The target was a nucleotidyltransferase family protein from bacteria.

Target sequence: MVENLNKKGLQNTLKYRIITNMNIQTITALEKALKDENILKKYNLEKIGIFGSFARGEKANDIDFYIDLENYNINNLINLKKDLEKITEKEVDIMIKKYANPIVLYRAQKDMKYVTQ

Starting nanobody, numbered sequentially along the chain: QVQLQESGGGLVQAGGSLRLSCAASGRIFSDYYIGWFRQAPGKEREFVATILWSDGSTYYTDSVKGRFTISRDNAKNTVYLQMNSLKPDDTAVYYCAARNMFQGRRRRAEYVQYWGQGTQVTVSS

Backbone model:
Amino acid sequence: MVENLNKKGLQNTLKYRIITNMNIQTITALEKALKDENILKKYNLEKIGIFGSFARGEKANDIDFYIDLENYNINNLINLKKDLEKITEKEVDIMIKKYANPIVLYRAQKDMKYVTQ
Amino acid sequence: QVQLQESGGGLVQAGGSLRLSCAASGRIFSDYYIGWFRQAPGKEREFVATILWSDGSTYYTDSVKGRFTISRDNAKNTVYLQMNSLKPDDTAVYYCAARNMFQGRRRRAEYVQYWGQGTQVTVSS
């Protein structure tokens, strides 16, 4: 009994180390990471958009996310940003439709990729 | 009406230090980034550092990491940029900048909603 718990704890530690060392460089890898961490469910999102250089497959130091919400809690969105930064190990910016410049949003939508539940 | 007032610029020898201040007024800034861009002669404005007012998270351009520290004083509605180990390449007009956190792309000058007037920093060799 005790040995099995110790082995499971070690396996979880190794799993965590592997996950935290993953370098997320593609939309496919990002989608898997978001689903593994249940991010959309945790924040009650139907989908989240990704745009900019990361979405185009270019080298990127940051990732731009887009959320189309009319009602939101600022603390939830701050926590979402922190969770996304932890998962991706990159700087994260979130654009919300209400605050978006329409021209910026129009351009973003041309290369936008969505992750859904 | 939103006002951003910088102070603390000047002439300093290489290796020296300066502290810039940006006093912000005219609205509640809780969901804003307030920070600094700089513009050297003949160059575009470039991002230096910013702080998210609500949680104090800080972000820096690579060339200033370890030398510059951004901070805030909630009671005074003021953001500070402590600049240590200054180099001639840090010579520029430094602008306070404010923008809502949910406009995206915190490092981009075109997303800035409010600019200060600028303060000159000159680092002599």
């Amino acid at each position: 009994m005790v040995e099995n718990l110790n082995k499971k704890g070690l396996q979880n530690t190794l799993k965590y180390r592997i996950i935290t060392n993953m370098n997320i460089q593609t939309i496919t890898a990002l989608e898997k990471a978001l689903k593994d961490e249940n991010i959309l469910k945790k924040y009650n999102l139907e989908k989240i958009g990704i745009f900019g250089s990361f979405a185009r497959g270019e080298k990127a130091n940051d990732i731009d996310f887009y959320i189309d919400l009319e009602n939101y809690n600022i603390n939830n969105l701050i926590n979402l940003k922190k969770d996304l930064e932890k998962i991706t190990e990159k700087e994260v910016d979130i654009m919300i439709k209400k605050y978006a410049n329409p021209i910026v949003l129009y351009r973003a939508q041309k290369d936008m990729k969505y992750v859904t539940q | 009406q939103v006002q951003l007032q910088e102070s603390g610029g000047g002439l300093v020898q290489a290796g020296g230090s300066l502290r810039l201040s940006c006093a912000a007024s005219g609205r509640i800034f809780s969901d804003y980034y307030i920070g600094w861009f700089r513009q050297a002669p003949g160059k575009e404005r470039e991002f230096v550092a910013t702080i998210l007012w609500s949680d104090g998270s800080t972000y820096y351009t690579d060339s200033v990491k370890g030398r510059f520290t951004i901070s805030r004083d909630n009671a005074k509605n003021t953001v500070y940029l402590q600049m240590n180990s200054l180099k001639p390449d840090d010579t520029a007009v430094y602008y306070c900048a404010a923008r809502n956190m949910f406009q995206g792309r915190r490092r981009r000058a075109e997303y800035v909603q409010y600019w200060g007037q600028g303060t000159q920093v000159t680092v002599s060799s």

All structures and binding effects described here were predicted by computation, and none was measured.

Round 1 tested D55G and R106S. Binder Asp55, in CDR2, had formed a salt bridge with target Lys82. Binder Arg106, in CDR3, had paired with target Glu85 and Asp93 and hydrogen-bonded to Asp93 through its own backbone. The substitutions were predicted to destabilize the complex. Gly55 made no lasting contact and Ser106 only grazed Asp93, so the lost polar interactions probably mattered.

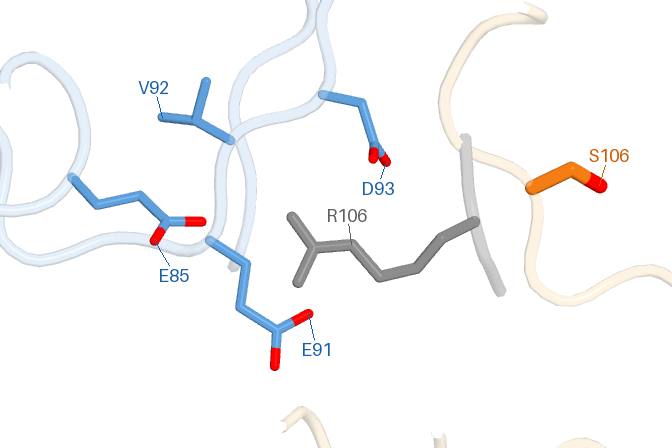
R106S is shown with the old side chain in gray, the new one in orange, and target Glu85, Glu91, Val92 and Asp93 in blue. The close-ups each come from a single predicted structure, whose polar contacts are dashed; the text counts only contacts that most of the models share.

Round 2 returned to the starting design for N100M and Y111R in CDR3, where Asn100 had rested against target Tyr99 and Tyr111 against target Val104. By the model, this variant was far less likely to bind. It could not be placed reliably, though a charge beside nonpolar Val104 was one plausible cause.

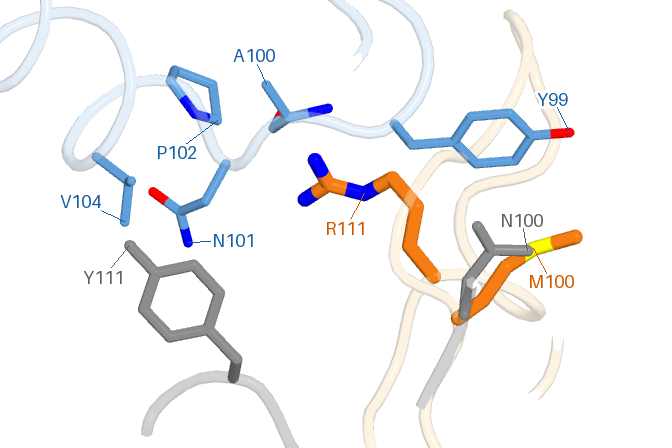
Y111R and N100M are laid onto the earlier pose, near target Tyr99, Asn101 and Val104.

Round 3 combined S54N, D55S and G104L. Binder Ser54 had brushed target Ile78, Asp55 had paired with target Lys82, and Gly104 had lain lightly along the target strand from Asp93 to Met95. Strong destabilization was predicted, and no dependable pose emerged. Leucine may have been too bulky to fit beside that strand.

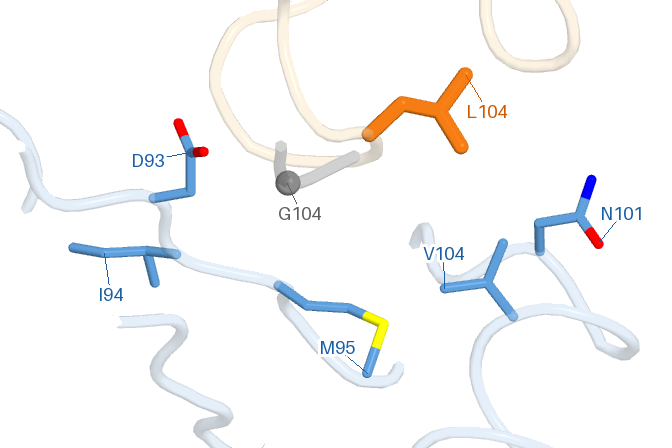
G104L appears with target Asp93, Ile94 and Met95.

Round 4 paired S54H with R106S, altering the binder's light contact with target Ile78 and its salt bridges to Glu85 and Asp93. Predicted stability was essentially unchanged, and the starting nanobody remained the best design so far. His54 leaned on Ile78 and hydrogen-bonded to target Asn75, while Ser106 hydrogen-bonded to Asp93. These gains may have offset the missing arginine.

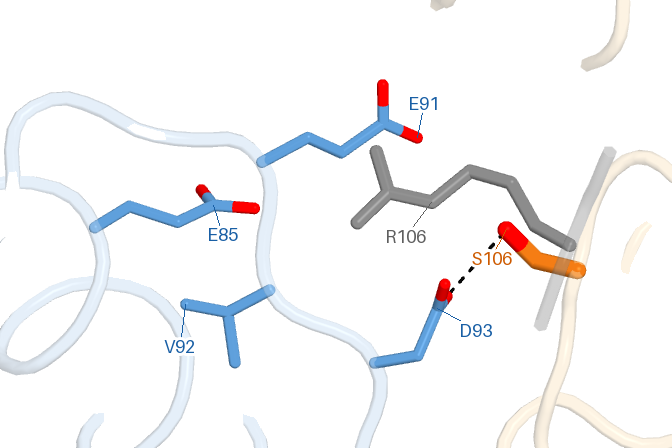
R106S is drawn beside target Glu85, Glu91, Val92 and Asp93.

Round 5 introduced F102L, R105N and R106A. Binder Phe102 had nestled among target Ile74, Leu77, Ile96 and Tyr99, Arg105 had paired with target Asp64, and Arg106 with Glu85 and Asp93. The model judged binding much less likely and gave no trustworthy pose. Shrinking a hydrophobic anchor while removing both charges probably cost too much, but the effects could not be separated.

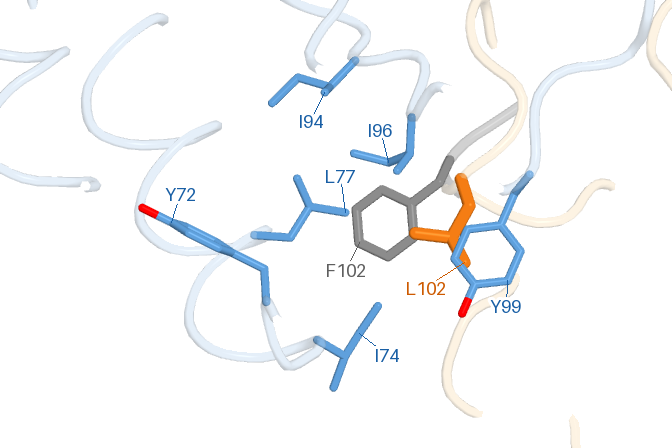
F102L sits among target Tyr72, Ile74, Leu77, Ile94, Ile96 and Tyr99.

Round 6 tried Q103M and G104S, where binder Gln103 had leaned on target Tyr99 and Gly104 had skimmed the target strand. The pair was predicted to destabilize the complex. Met103 kept the Tyr99 contact, and Ser104 hydrogen-bonded to target Asp64 and touched Met95, but binder Phe102 lost target Ile74. Even a small side chain at 104 may have displaced the loop.

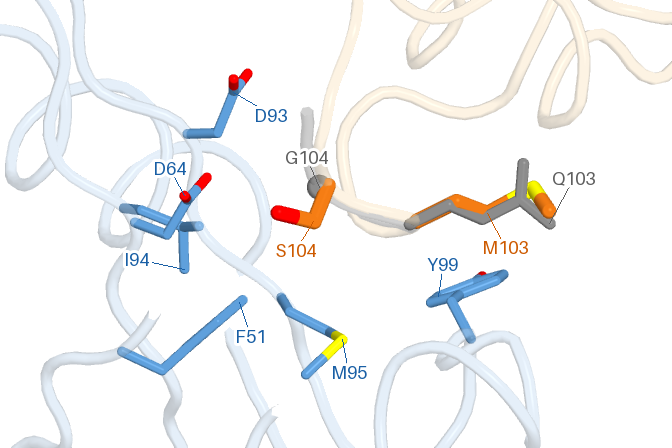
G104S and Q103M are shown with target Asp64, Met95 and Tyr99.

Round 7 made Y33F and R106S. Binder Tyr33, in CDR1, had grazed target Lys81 and Asp93, while Arg106 had held Glu85 and Asp93. The variant was less likely to bind, by the model. Neither new residue kept a stable contact, and binder Phe102 again lost target Ile74. Unlike in round 4, nothing appeared to compensate for the arginine.

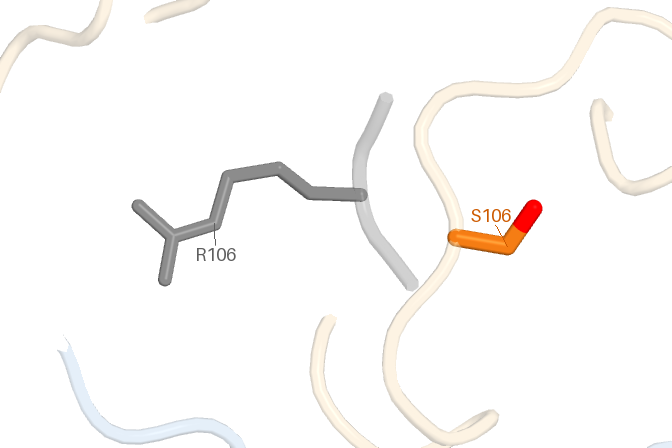
R106S is shown with the old binder laid onto the new pose and no target residue close enough to draw.

Round 8 brought N100V and G104V, replacing the binder's asparagine against target Tyr99 and its glycine beside the target strand. A large loss of stability was predicted, with no reliable pose to inspect. Branched valine may have crowded the strand or prevented a backbone shape that glycine allowed.

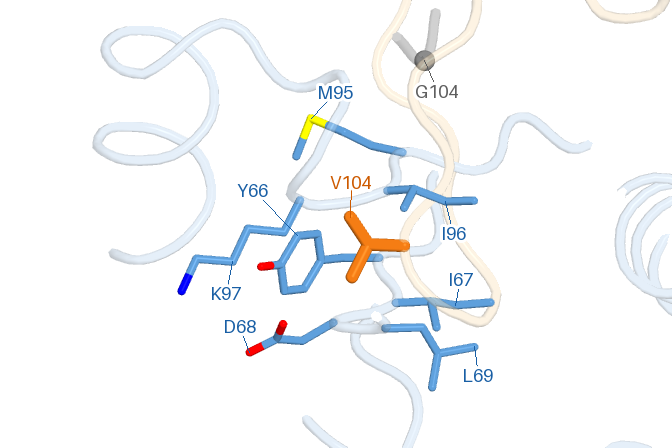
G104V is laid onto the earlier pose, near target Tyr66 to Leu69 and Met95 to Lys97.

Round 9 tested S57T and R106M. Binder Ser57 had made no lasting contact, and Arg106, despite its acidic partners, had sat near positively charged target Lys81. The substitutions were predicted to stabilize the complex, and this became the best design so far. Met106 kept the backbone hydrogen bond to target Asp93, Thr57 brushed target Lys82, and binder Phe102 traded target Ile74 for Tyr72. Methionine may have preserved the backbone's position while relieving repulsion, although neither substitution was tested alone.

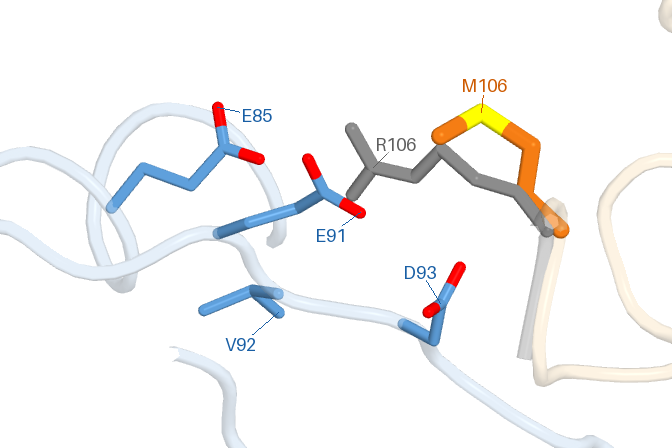
R106M appears beside target Glu85, Glu91, Val92 and Asp93.

Round 10 added S30N and S54G to that design, at binder serines that had lightly touched target Ile74 and Ile78, respectively. By the model, binding became more likely, and both were carried forward. Asn30 only grazed target Asn75 and Ile78, and Gly54 grazed Ile78. Elsewhere, binder Asp55, Tyr59 and Met106 settled against target Ile78, Glu85 and Glu91, respectively, suggesting an indirect benefit from repositioned loops.

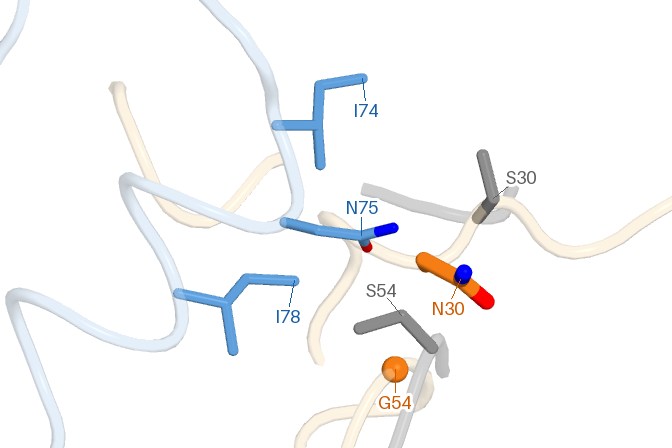
S30N and S54G are drawn with target Ile74, Asn75 and Ile78.

Round 11 combined L52Y, N100M and Y111K. Binder Leu52, Asn100 and Tyr111 had rested on target Ile78, Tyr99 and Val104, respectively. The set was predicted to destabilize the complex severely and yielded no credible pose. As in round 2, methionine at 100 came with a positive charge at 111, so either could have been responsible, as could the larger ring at 52.

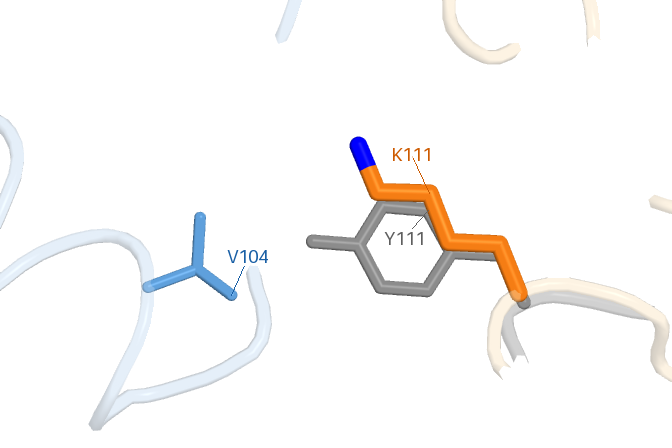
Y111K is laid onto the earlier pose beside target Val104.

Round 12 made the reversion N30S along with Q103A and Q113K. Binder Asn30 had brushed target Asn75 and Ile78, Gln103 had by now only skimmed target Ile94, Met95 and Tyr99, and Gln113 had lacked a regular partner. The variant was more likely to bind, by the model, and became the best design so far. Ala103 kept the light contacts, while Ser30 and Lys113 made none that lasted. Binder Gly104 gained a backbone-to-backbone hydrogen bond with target Ile94, Phe102 reached target Ile78, and Arg105 met target Phe51, although CDR2 lost contacts. A smaller residue at 103 may have let CDR3 align better with the strand.

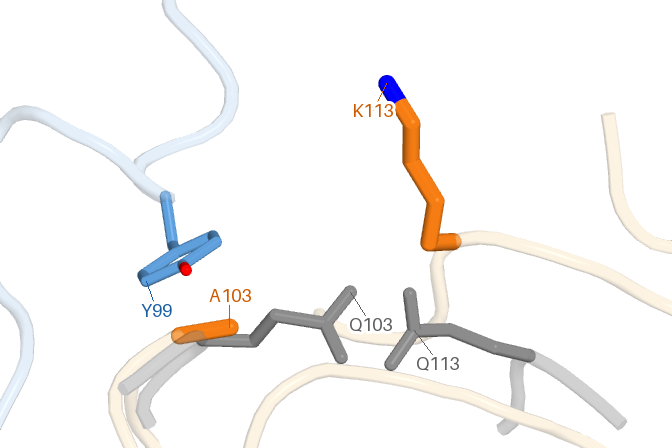
Q103A and Q113K are shown with target Tyr99.

Round 13 tried G54S and M106P. Binder Gly54 had no longer held a steady contact, whereas the Met106 backbone had bonded to target Asp93. The model made binding far less likely. Ser54 found no partner, Pro106 merely grazed Asp93, and binder Phe102 and Arg105 lost target Ile78 and Phe51. Proline has no backbone amide hydrogen to donate, which probably explained the missing bond.

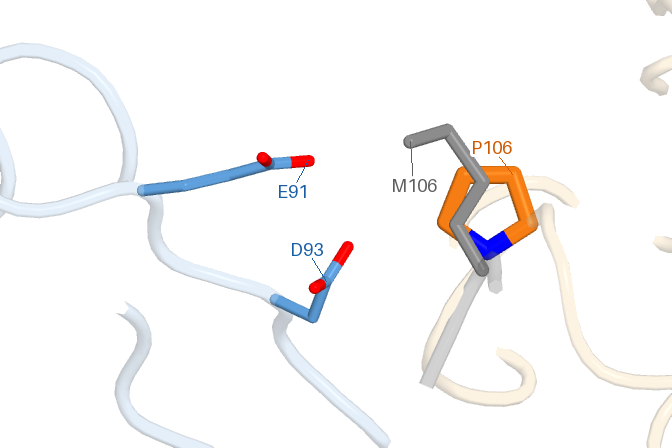
M106P appears with target Glu91 and Asp93.

Round 14 introduced R107S and E110I. Binder Arg107 had formed a salt bridge with target Glu91, and Glu110 had lain against target Val104. Marked destabilization was predicted. Ile110 still touched Val104, but Ser107 lost Glu91, and the CDR3 contacts gained in round 12 disappeared. The salt bridge may have helped hold the loop in register.

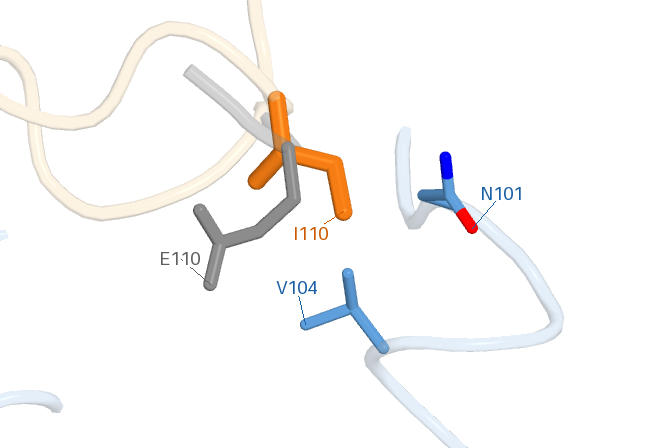
E110I is drawn beside target Asn101 and Val104.

Round 15 tested Y59F, G104W and Y111K. Binder Tyr59 had brushed target Lys81 and Glu91, Gly104 had bonded to the backbone of target Ile94, and Tyr111 had covered target Met95 and Val104. This variant was much less likely to bind, by the model, and its placement was uncertain. Bulk beside the strand and charge on a nonpolar patch were both plausible causes.

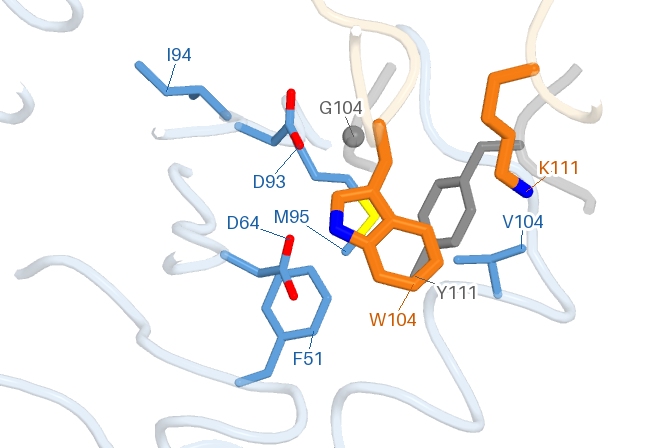
G104W and Y111K are shown with target Asp93, Ile94, Met95 and Val104.

The best design overall came from round 12 and carried S54G, S57T, Q103A, R106M and Q113K. By the model, it was far more likely to bind than the starting nanobody, and its interface was predicted with confidence.

Final sequence: QVQLQESGGGLVQAGGSLRLSCAASGRIFSDYYIGWFRQAPGKEREFVATILWGDGTTYYTDSVKGRFTISRDNAKNTVYLQMNSLKPDDTAVYYCAARNMFAGRMRRAEYVKYWGQGTQVTVSS

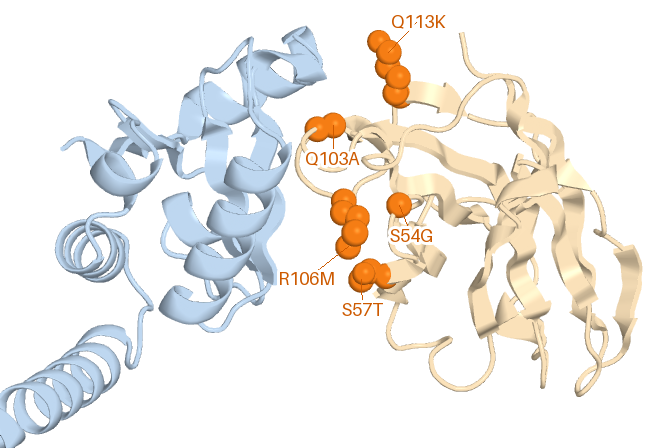
The whole final complex is shown with the target in pale blue, the binder in pale orange, and side chains that differ from the start as orange spheres.

Against this target, the predictions favored an interface carried by CDR3. They favored aromatic Phe102 among target Ile74, Leu77, Ile78, Ile94 and Ile96, with backbone hydrogen bonds from binder positions 102, 104 and 106 to target Ile96, Ile94 and Asp93. Alanine at 103, glycine at 104 and neutral methionine at 106 suited that arrangement, while binder Arg105 and Arg107 supplied positive charges for target Asp64 and Glu91. Around this core, binder Asp31 rested on target Ile74, Asn100 on target Tyr99, and Glu110 and aromatic Tyr111 on target Val104.

The predictions disfavored variants with a side chain at binder position 104, especially a bulky one, proline at 106, a positive charge at 111, a hydrophobic replacement for Asn100, or loss of Phe102, Arg105 or Arg107. Because substitutions always came in groups, each of these preferences remained an inference.